Target sequence, a STAS domain-containing protein from Nitrosomonadales: MMKDMILRDGNRLIVSGAVTIENVVKLTELGSAMLNQEDWVIDMQQVTEVDSSAVSMLLEWQRRAHRQNGQIQFANLPEALKSLAQLYGVSELIPMG

Starting sequence, a 72-residue minibinder: SREEAAERVEEIVEEGLEEGKSPREIAEEILEYLEEQGYPSFLAKIFLPPPFPGPERKKVFEVLDEIFDEQQ

In silico complex, binder last:
Amino acid sequence: MMKDMILRDGNRLIVSGAVTIENVVKLTELGSAMLNQEDWVIDMQQVTEVDSSAVSMLLEWQRRAHRQNGQIQFANLPEALKSLAQLYGVSELIPMG
Amino acid sequence: SREEAAERVEEIVEEGLEEGKSPREIAEEILEYLEEQGYPSFLAKIFLPPPFPGPERKKVFEVLDEIFDEQQ
Repeated sequence: MMKDMILRDGNRLIVSGAVTIENVVKLTELGSAMLNQEDWVIDMQQVTEVDSSAVSMLLEWQRRAHRQNGQIQFANLPEALKSLAQLYGVSELIPMG
Repeated sequence: SREEAAERVEEIVEEGLEEGKSPREIAEEILEYLEEQGYPSFLAKIFLPPPFPGPERKKVFEVLDEIFDEQQ
């Protein structure tokens, strides 16, 4: 189920599975609905596949959190996602704490 | 399709530059088109992938971030 791909554990969102163009819109909205003015950690240890749309997802979550005066940090980014962020010139916009 | 959208985004950039449109005007046209096709605006950059063949295309890509920052 799409709902099982993002689990909330306190102020940590655990993303699992593939993040690709086929599901990124729904995943982005699902995660956005969980964000609020608090500080969040997005844990991507369980992500198994990414494409360039995953970069866009991270940036959109960052934008939405910022609008709510919240902070996001991303943990355990897959190497492929780091490489895509570098290719698109947006690595400094993705805080990895 | 994603391929059709990518081709149309390319056309929007090329036509806009030939007509002397600003990078912002071009970026706004891209966003309007993509939303009509069912692609939310946060995906816009994947339709303008690097490397950029010239500084004008890079400016359009960069202005997308400015538009997104203004929309908070």

The site on the target was mostly helical. It comprised I21, V24, V25, T28 and E29; a stretch carrying D51, S52, S53, V55, S56, L59, E60, R63, R64 and R67; and a patch formed by L87, Y88, G89 and V90. Of these, I21, D51 and G89 lay in loops.

Nothing was measured in a lab: every structure and every effect described here was computed. Each variant was made from the parent, meaning the best design up to that point. From here on, residues are the binder's unless marked as the target's.

## Variant 1: F42->Y

F42->Y added a hydroxyl to a ring in helix 3. The starting design had no reliable docked position, so the contacts of F42 were unknown. Carrying this swap, the binder was predicted to bind more strongly, and it became the parent. Y42 lay against target T28 and E60, its backbone hydrogen-bonded to target S56. A ring with a polar tip probably suited these polar surroundings better than a bare one.

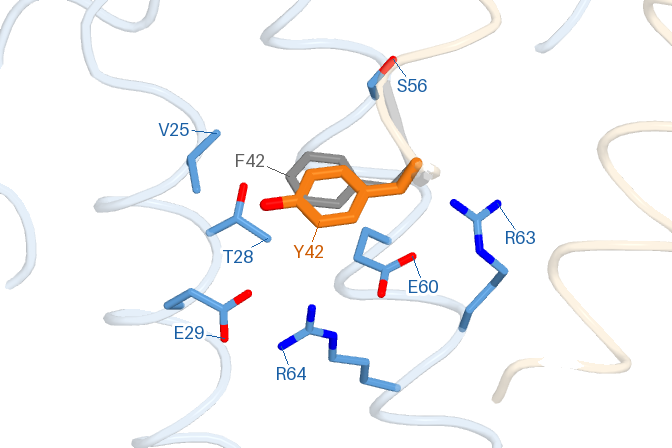
F42->Y, with the old side chain gray, the new one orange, and target V25, T28, E29, S56, E60, R63 and R64 blue. Dashes in these pictures mark polar contacts in a single prediction; the discussion ignores those that don't recur across predictions.

## Variant 2: I46->V, D69->E

I46 in helix 3 rested on target S52 and S53, while D69 in helix 4 grazed target R63 and R67. Predicted binding after I46->V and D69->E was stronger, and both were kept. V46 touched target S53, E69 had no lasting contact, and Q72 left target R67. The smaller valine may have seated the helix more closely, though neither swap was tried alone.

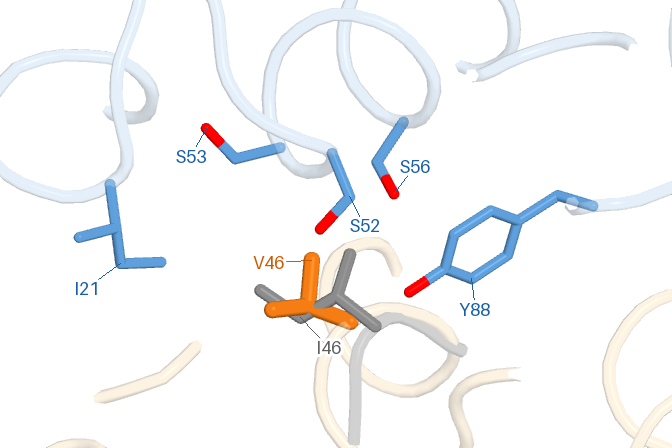
I46->V beside target I21, S52, S53, S56 and Y88.

## Variant 3: Y39->R

Loop residue Y39 leaned on target I21. When Y39->R was put into the binder, predicted affinity fell sharply, and the parent stayed. The binder could no longer be placed reliably. A flexible, charged side chain was probably a poor substitute for a ring against hydrophobic isoleucine.

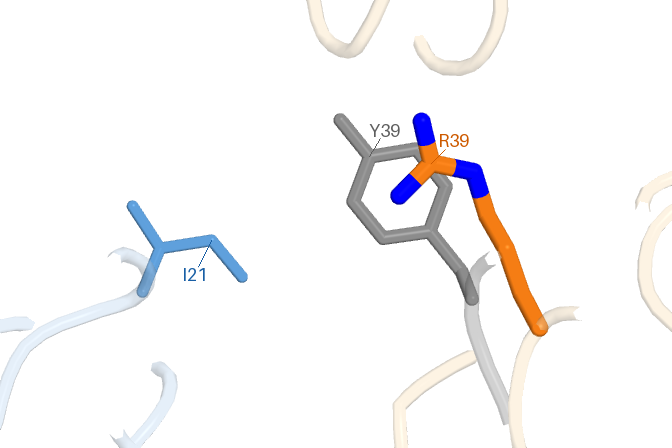
Y39->R beside target I21.

## Variant 4: K45->Q, K58->R, F68->L

K45 in helix 3 brushed target Y88 and V90. In helix 4, K58 had no regular partner and F68 lay against target R63. Once K45->Q, K58->R and F68->L were introduced, the modelled binding became tighter, and all three were carried forward.

Q45 hydrogen-bonded to target R63, which L68 also touched, and R58 bonded to the backbone of target Y88 and G89. Y42 traded its backbone bond to target S56 for a hydrogen bond to target E29, V46 shifted from target S53 to target S52 and S56, and L43 came off target V24. The new bonds, or less positive charge near target R63, may have helped, but no single swap could be credited.

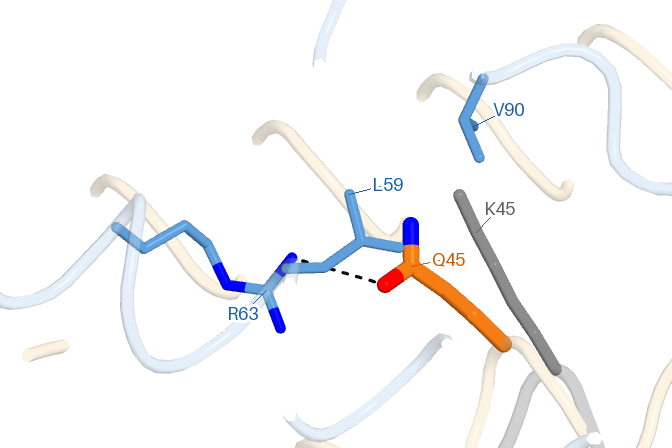
K45->Q with target L59, R63 and V90.

## Variant 5: L43->V, R58->M

L43 in helix 3 lightly touched target I21, V24, V25 and S56, and R58 bonded to the backbone of target Y88 and G89. The computed effect of L43->V and R58->M on binding was strongly negative, and both were dropped. No dependable complex emerged. Methionine cannot donate arginine's hydrogen bonds, and valine is shorter and less suited to a helix than leucine, so either could have been responsible.

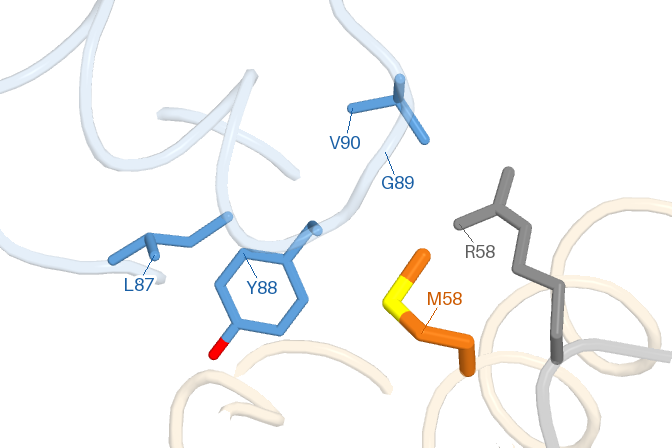
R58->M near target L87, Y88, G89 and V90.

## Variant 6: L34->A, P49->V

Neither L34 in helix 2 nor loop residue P49 touched the target consistently. If tested, L34->A with P49->V was expected to come out ahead of the parent, so both were kept. The new residues also made no lasting contact, but L43 settled onto target I21, V24 and S53, while V46 left target S52. The gain may have come indirectly, through an adjustment of the binder's own fold.

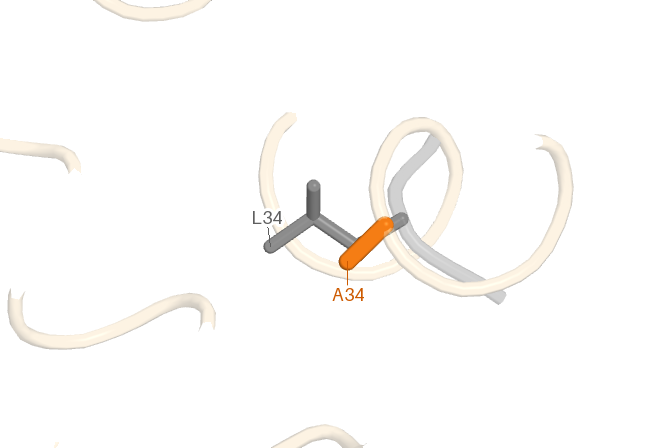
L34->A, with no target residue near enough to draw.

## Variant 7: D65->E

D65 in helix 4 formed a salt bridge with target R63. Carrying D65->E, the design was predicted to be a stronger binder than the parent, and replaced it. E65 made the same bridge, so the contacts alone did not explain the gain. Its extra methylene may have let the charges meet with less strain.

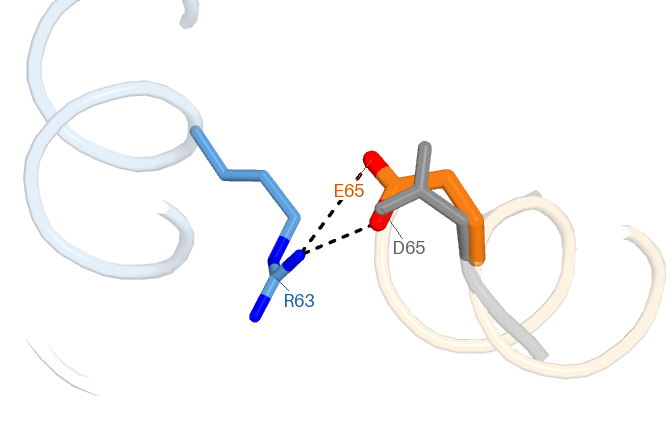
D65->E opposite target R63.

## Variant 8: Y42->K

Y42 lay on target T28 and E60 and hydrogen-bonded to target E29. Modelled binding after Y42->K was much weaker, and the swap was discarded. The binder had no settled position. Although lysine could in principle pair with the nearby glutamates, charge apparently could not replace the ring and its hydroxyl.

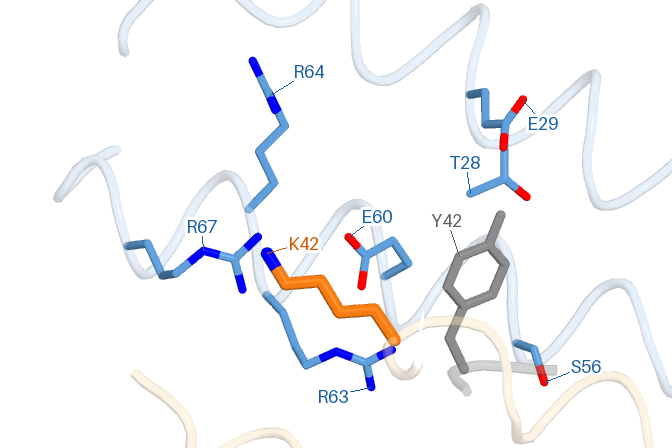
Y42->K among target T28, E29, S56, E60, R63, R64 and R67.

## Variant 9: Q45->G, V46->I, R58->H

Q45 bonded to target R63, and R58 to the backbone of target Y88. By now V46 sat on target V55, S56 and Y88, with a backbone bond to that tyrosine. When Q45->G, V46->I and R58->H went in, predicted affinity fell steeply, and none was retained.

G45 only grazed target Y88, and H58 had no steady partner. I46 kept the backbone bond but lay on target S52 and S53. Contacts also vanished between R2 and target D51, Y42 and target E29, and L43 and target I21. Lost hydrogen bonds, a helix loosened by glycine and added bulk could each have contributed.

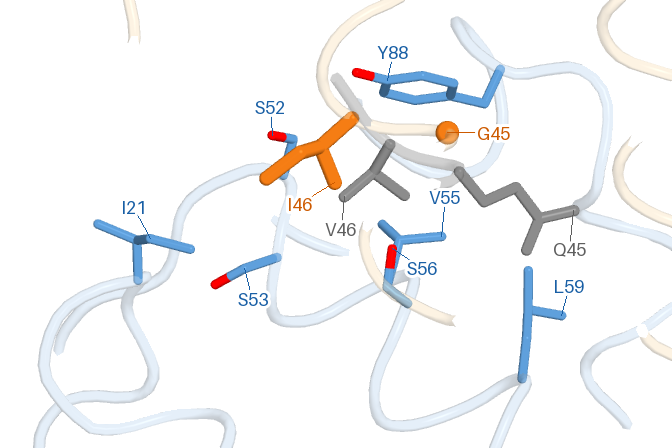
V46->I and Q45->G with target I21, S52, S53, V55, S56, L59 and Y88.

## Variant 10: L48->N, F52->R

These loop residues both met target Y88, L48 through a backbone hydrogen bond and F52 through packing. Once L48->N and F52->R were introduced, the design became a far weaker binder in the prediction and was set aside. Neither new residue held on to the target. P51 reached target L87, but L43 lost target V24 and F47 lost target I21. Polar side chains probably disturbed the loop's fit around the target tyrosine.

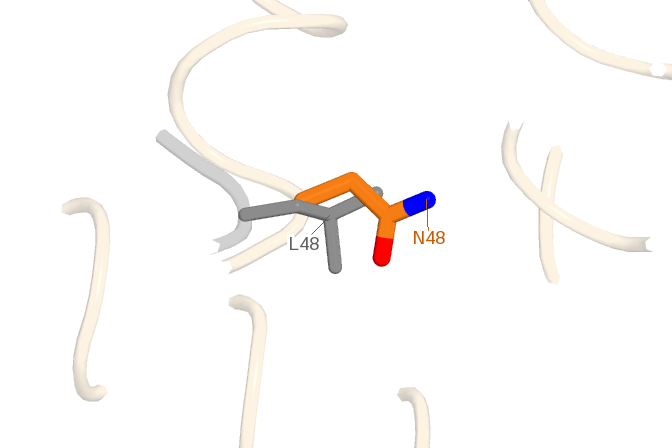
L48->N, with no target residue within drawing range.

## Variant 11: L43->Y

L43 nestled among target I21, V24 and S53. The predicted effect of L43->Y on binding was strongly negative, so leucine stayed. Y43 touched target V25 instead, and R2 in helix 1 lost its hold on target I21 and D51, including a salt bridge to the latter. The larger ring probably did not fit leucine's space and displaced the binder.

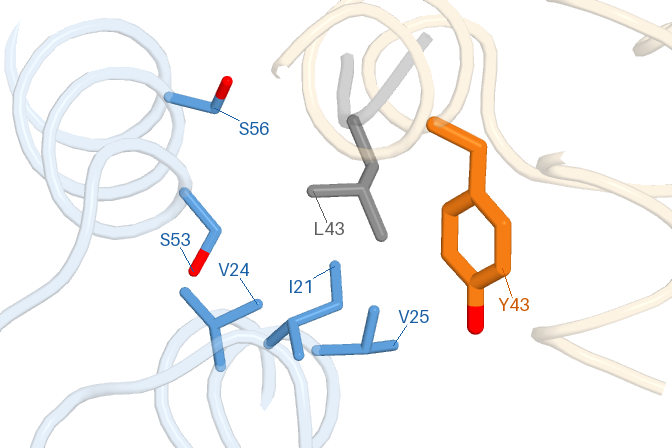
L43->Y with target I21, V24, V25, S53 and S56.

## Variant 12: V46->F, F52->L

V46 contacted target V55, S56 and Y88, and F52 rested on the same tyrosine. If tested, V46->F with F52->L was expected to finish far behind the parent, which was retained. F46 kept valine's contacts and added target L59, while L52 merely skimmed target Y88. R2 left target I21 but bonded to target S52, and R58 gained a bond to the backbone of target G89. These additions may have been outweighed by crowding at position 46 or loss of the ring at 52.

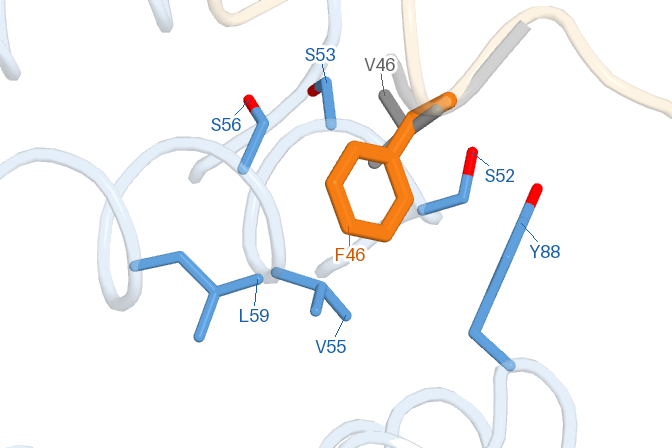
V46->F against target S52, S53, V55, S56, L59 and Y88.

## Variant 13: Y42->M, L43->F

Y42 engaged target T28, E29 and E60, and L43 engaged target I21, V24 and S53. Carrying Y42->M and L43->F, the binder was predicted to be much weaker than the parent and went no further. It docked in no reliable way. Methionine lacked the ring and hydroxyl, and phenylalanine may have been too bulky at 43, as tyrosine had seemed to be.

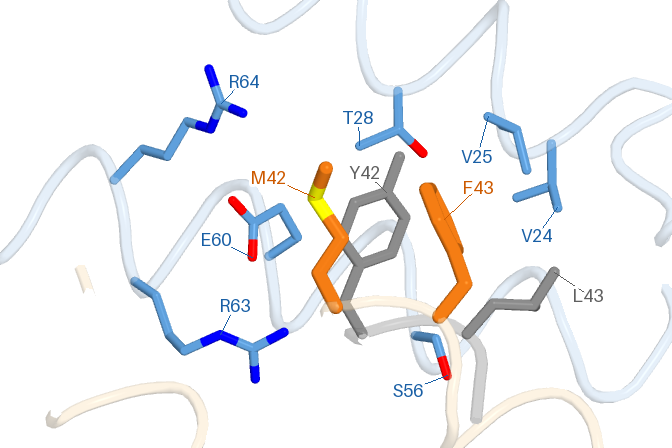
Y42->M and L43->F with target V24, V25, T28, S56, E60, R63 and R64.

## Variant 14: Y42->P, E69->L

Y42 held target T28, E29 and E60, while E69 now lay against target R63 and made a backbone bond to target R67. Computed binding after Y42->P and E69->L was far weaker, and neither was kept. The complex was too uncertain to show contacts. Proline removed the ring and may have distorted helix 3, while the share due to L69 remained unknown.

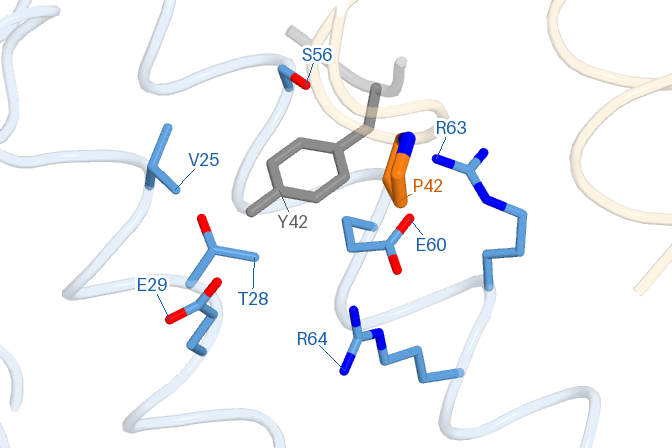
Y42->P near target V25, T28, E29, S56, E60, R63 and R64.

## Variant 15: R2->S, E65->R, E69->R

R2 touched target I21 and formed a salt bridge with target D51. E65 paired with target R63, and E69 met target R63 and R67. When R2->S, E65->R and E69->R were put in, expected affinity dropped greatly, and the parent stood.

S2 kept only target I21, R65 moved to target V90, and E69's contacts were gone. L68 lost target R63 and R67, and V46 lost target V55. Broken salt bridges and repulsion from the target's arginines were the likely causes.

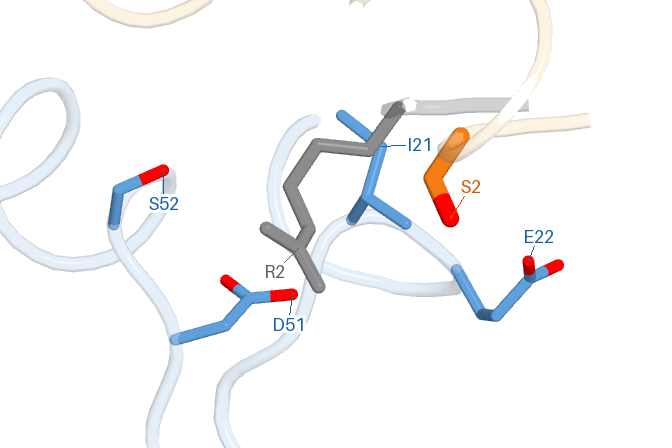
R2->S beside target I21, E22, D51 and S52.

## Variant 16: Y42->E, L43->F, V46->L

Along helix 3, Y42 met target T28, E29 and E60; L43 met target I21, V24 and S53; and V46 met target V55, S56 and Y88. Once Y42->E, L43->F and V46->L were introduced, predicted binding became much weaker, and all were dropped. No credible docking remained. An acid facing acids, together with enlarged neighbours, plausibly spoiled this face of the helix.

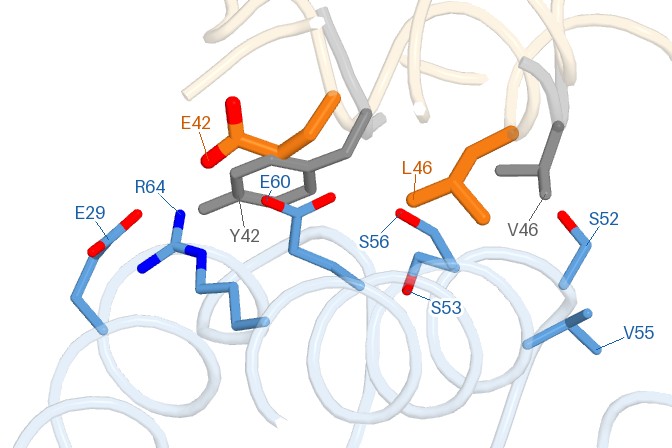
V46->L and Y42->E, with the variant overlaid on the parent's pose, near target E29, S52, S53, V55, S56, E60 and R64.

## Variant 17: L48->K

L48 bonded through its backbone to target Y88. The modelled effect of L48->K on binding was heavily negative, and leucine was retained. K48 scarcely reached target Y88, Y42 lost its bond to target E29, and L43 left target I21 and S53. Although the original bond came from the backbone, leucine's side chain probably held the loop in shape to make it.

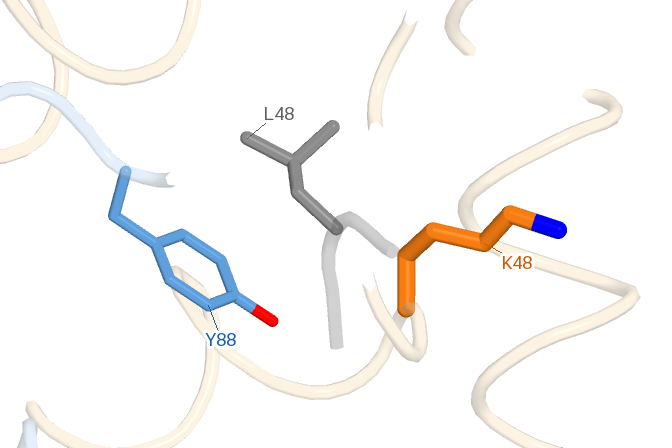
L48->K near target Y88, with the parent overlaid on the new pose.

## Variant 18: Y42->E

Y42 rested on target T28 and E60 and bonded to target E29. If tested alone, Y42->E was expected to trail the parent by a wide margin, so it was not adopted. The binder lacked any trustworthy placement. Repulsion from target E29 and E60 may have contributed, but lysine had also fared badly, which pointed to the loss of tyrosine itself.

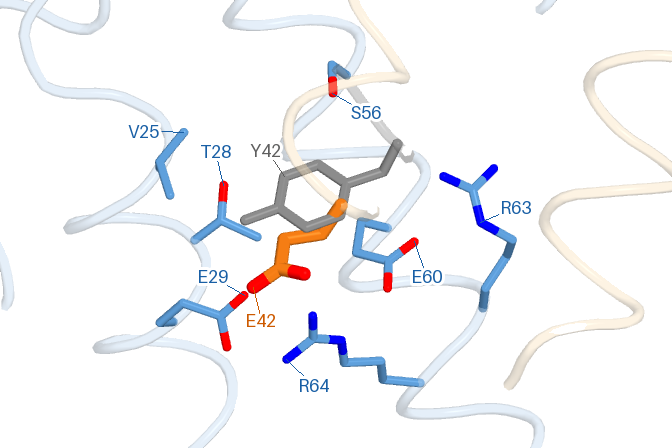
Y42->E, with the variant overlaid on the parent's pose, among target V25, T28, E29, S56, E60, R63 and R64.

## The final design and what the target favored

Variant 7 was the best overall, carrying L34->A, F42->Y, K45->Q, I46->V, P49->V, K58->R, D65->E, F68->L and D69->E. It was predicted to bind far better than the start, with a confidently modelled interface.

Final sequence: SREEAAERVEEIVEEGLEEGKSPREIAEEILEYAEEQGYPSYLAQVFLVPPFPGPERRKVFEVLEEILEEQQ

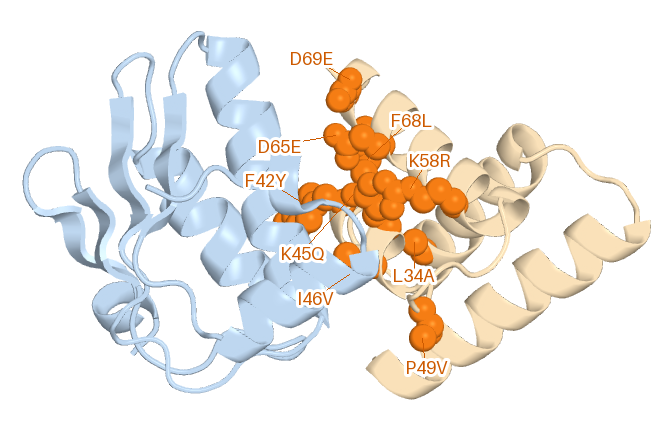
The final complex, with the target pale blue, the binder pale orange and side chains changed from the start as orange spheres.

On helix 3, the predictions favored tyrosine at 42 against target T28, E29 and E60, and leucine at 43 against target I21, V24 and S53. Compact valine at 46 and hydrogen-bonding glutamine at 45 completed that face, though their support came only from combined swaps.

Around target L87 to V90, they favored a hydrophobic loop with L48, P50 and F52, backed by F61 and by an arginine at 58 bonding to the target backbone. Complementary charges flanked the interface: R2 at target D51, and E65, preferred over aspartate, at target R63, with L68 and E69 alongside.

The predictions argued against replacing Y42, putting an aromatic ring at 43, or placing positive charge at 39 or 48. Less directly, they also disfavored extra bulk at 46, losing the ring at 52 or the arginine at 58, and turning positive side chains toward target R63 and R67.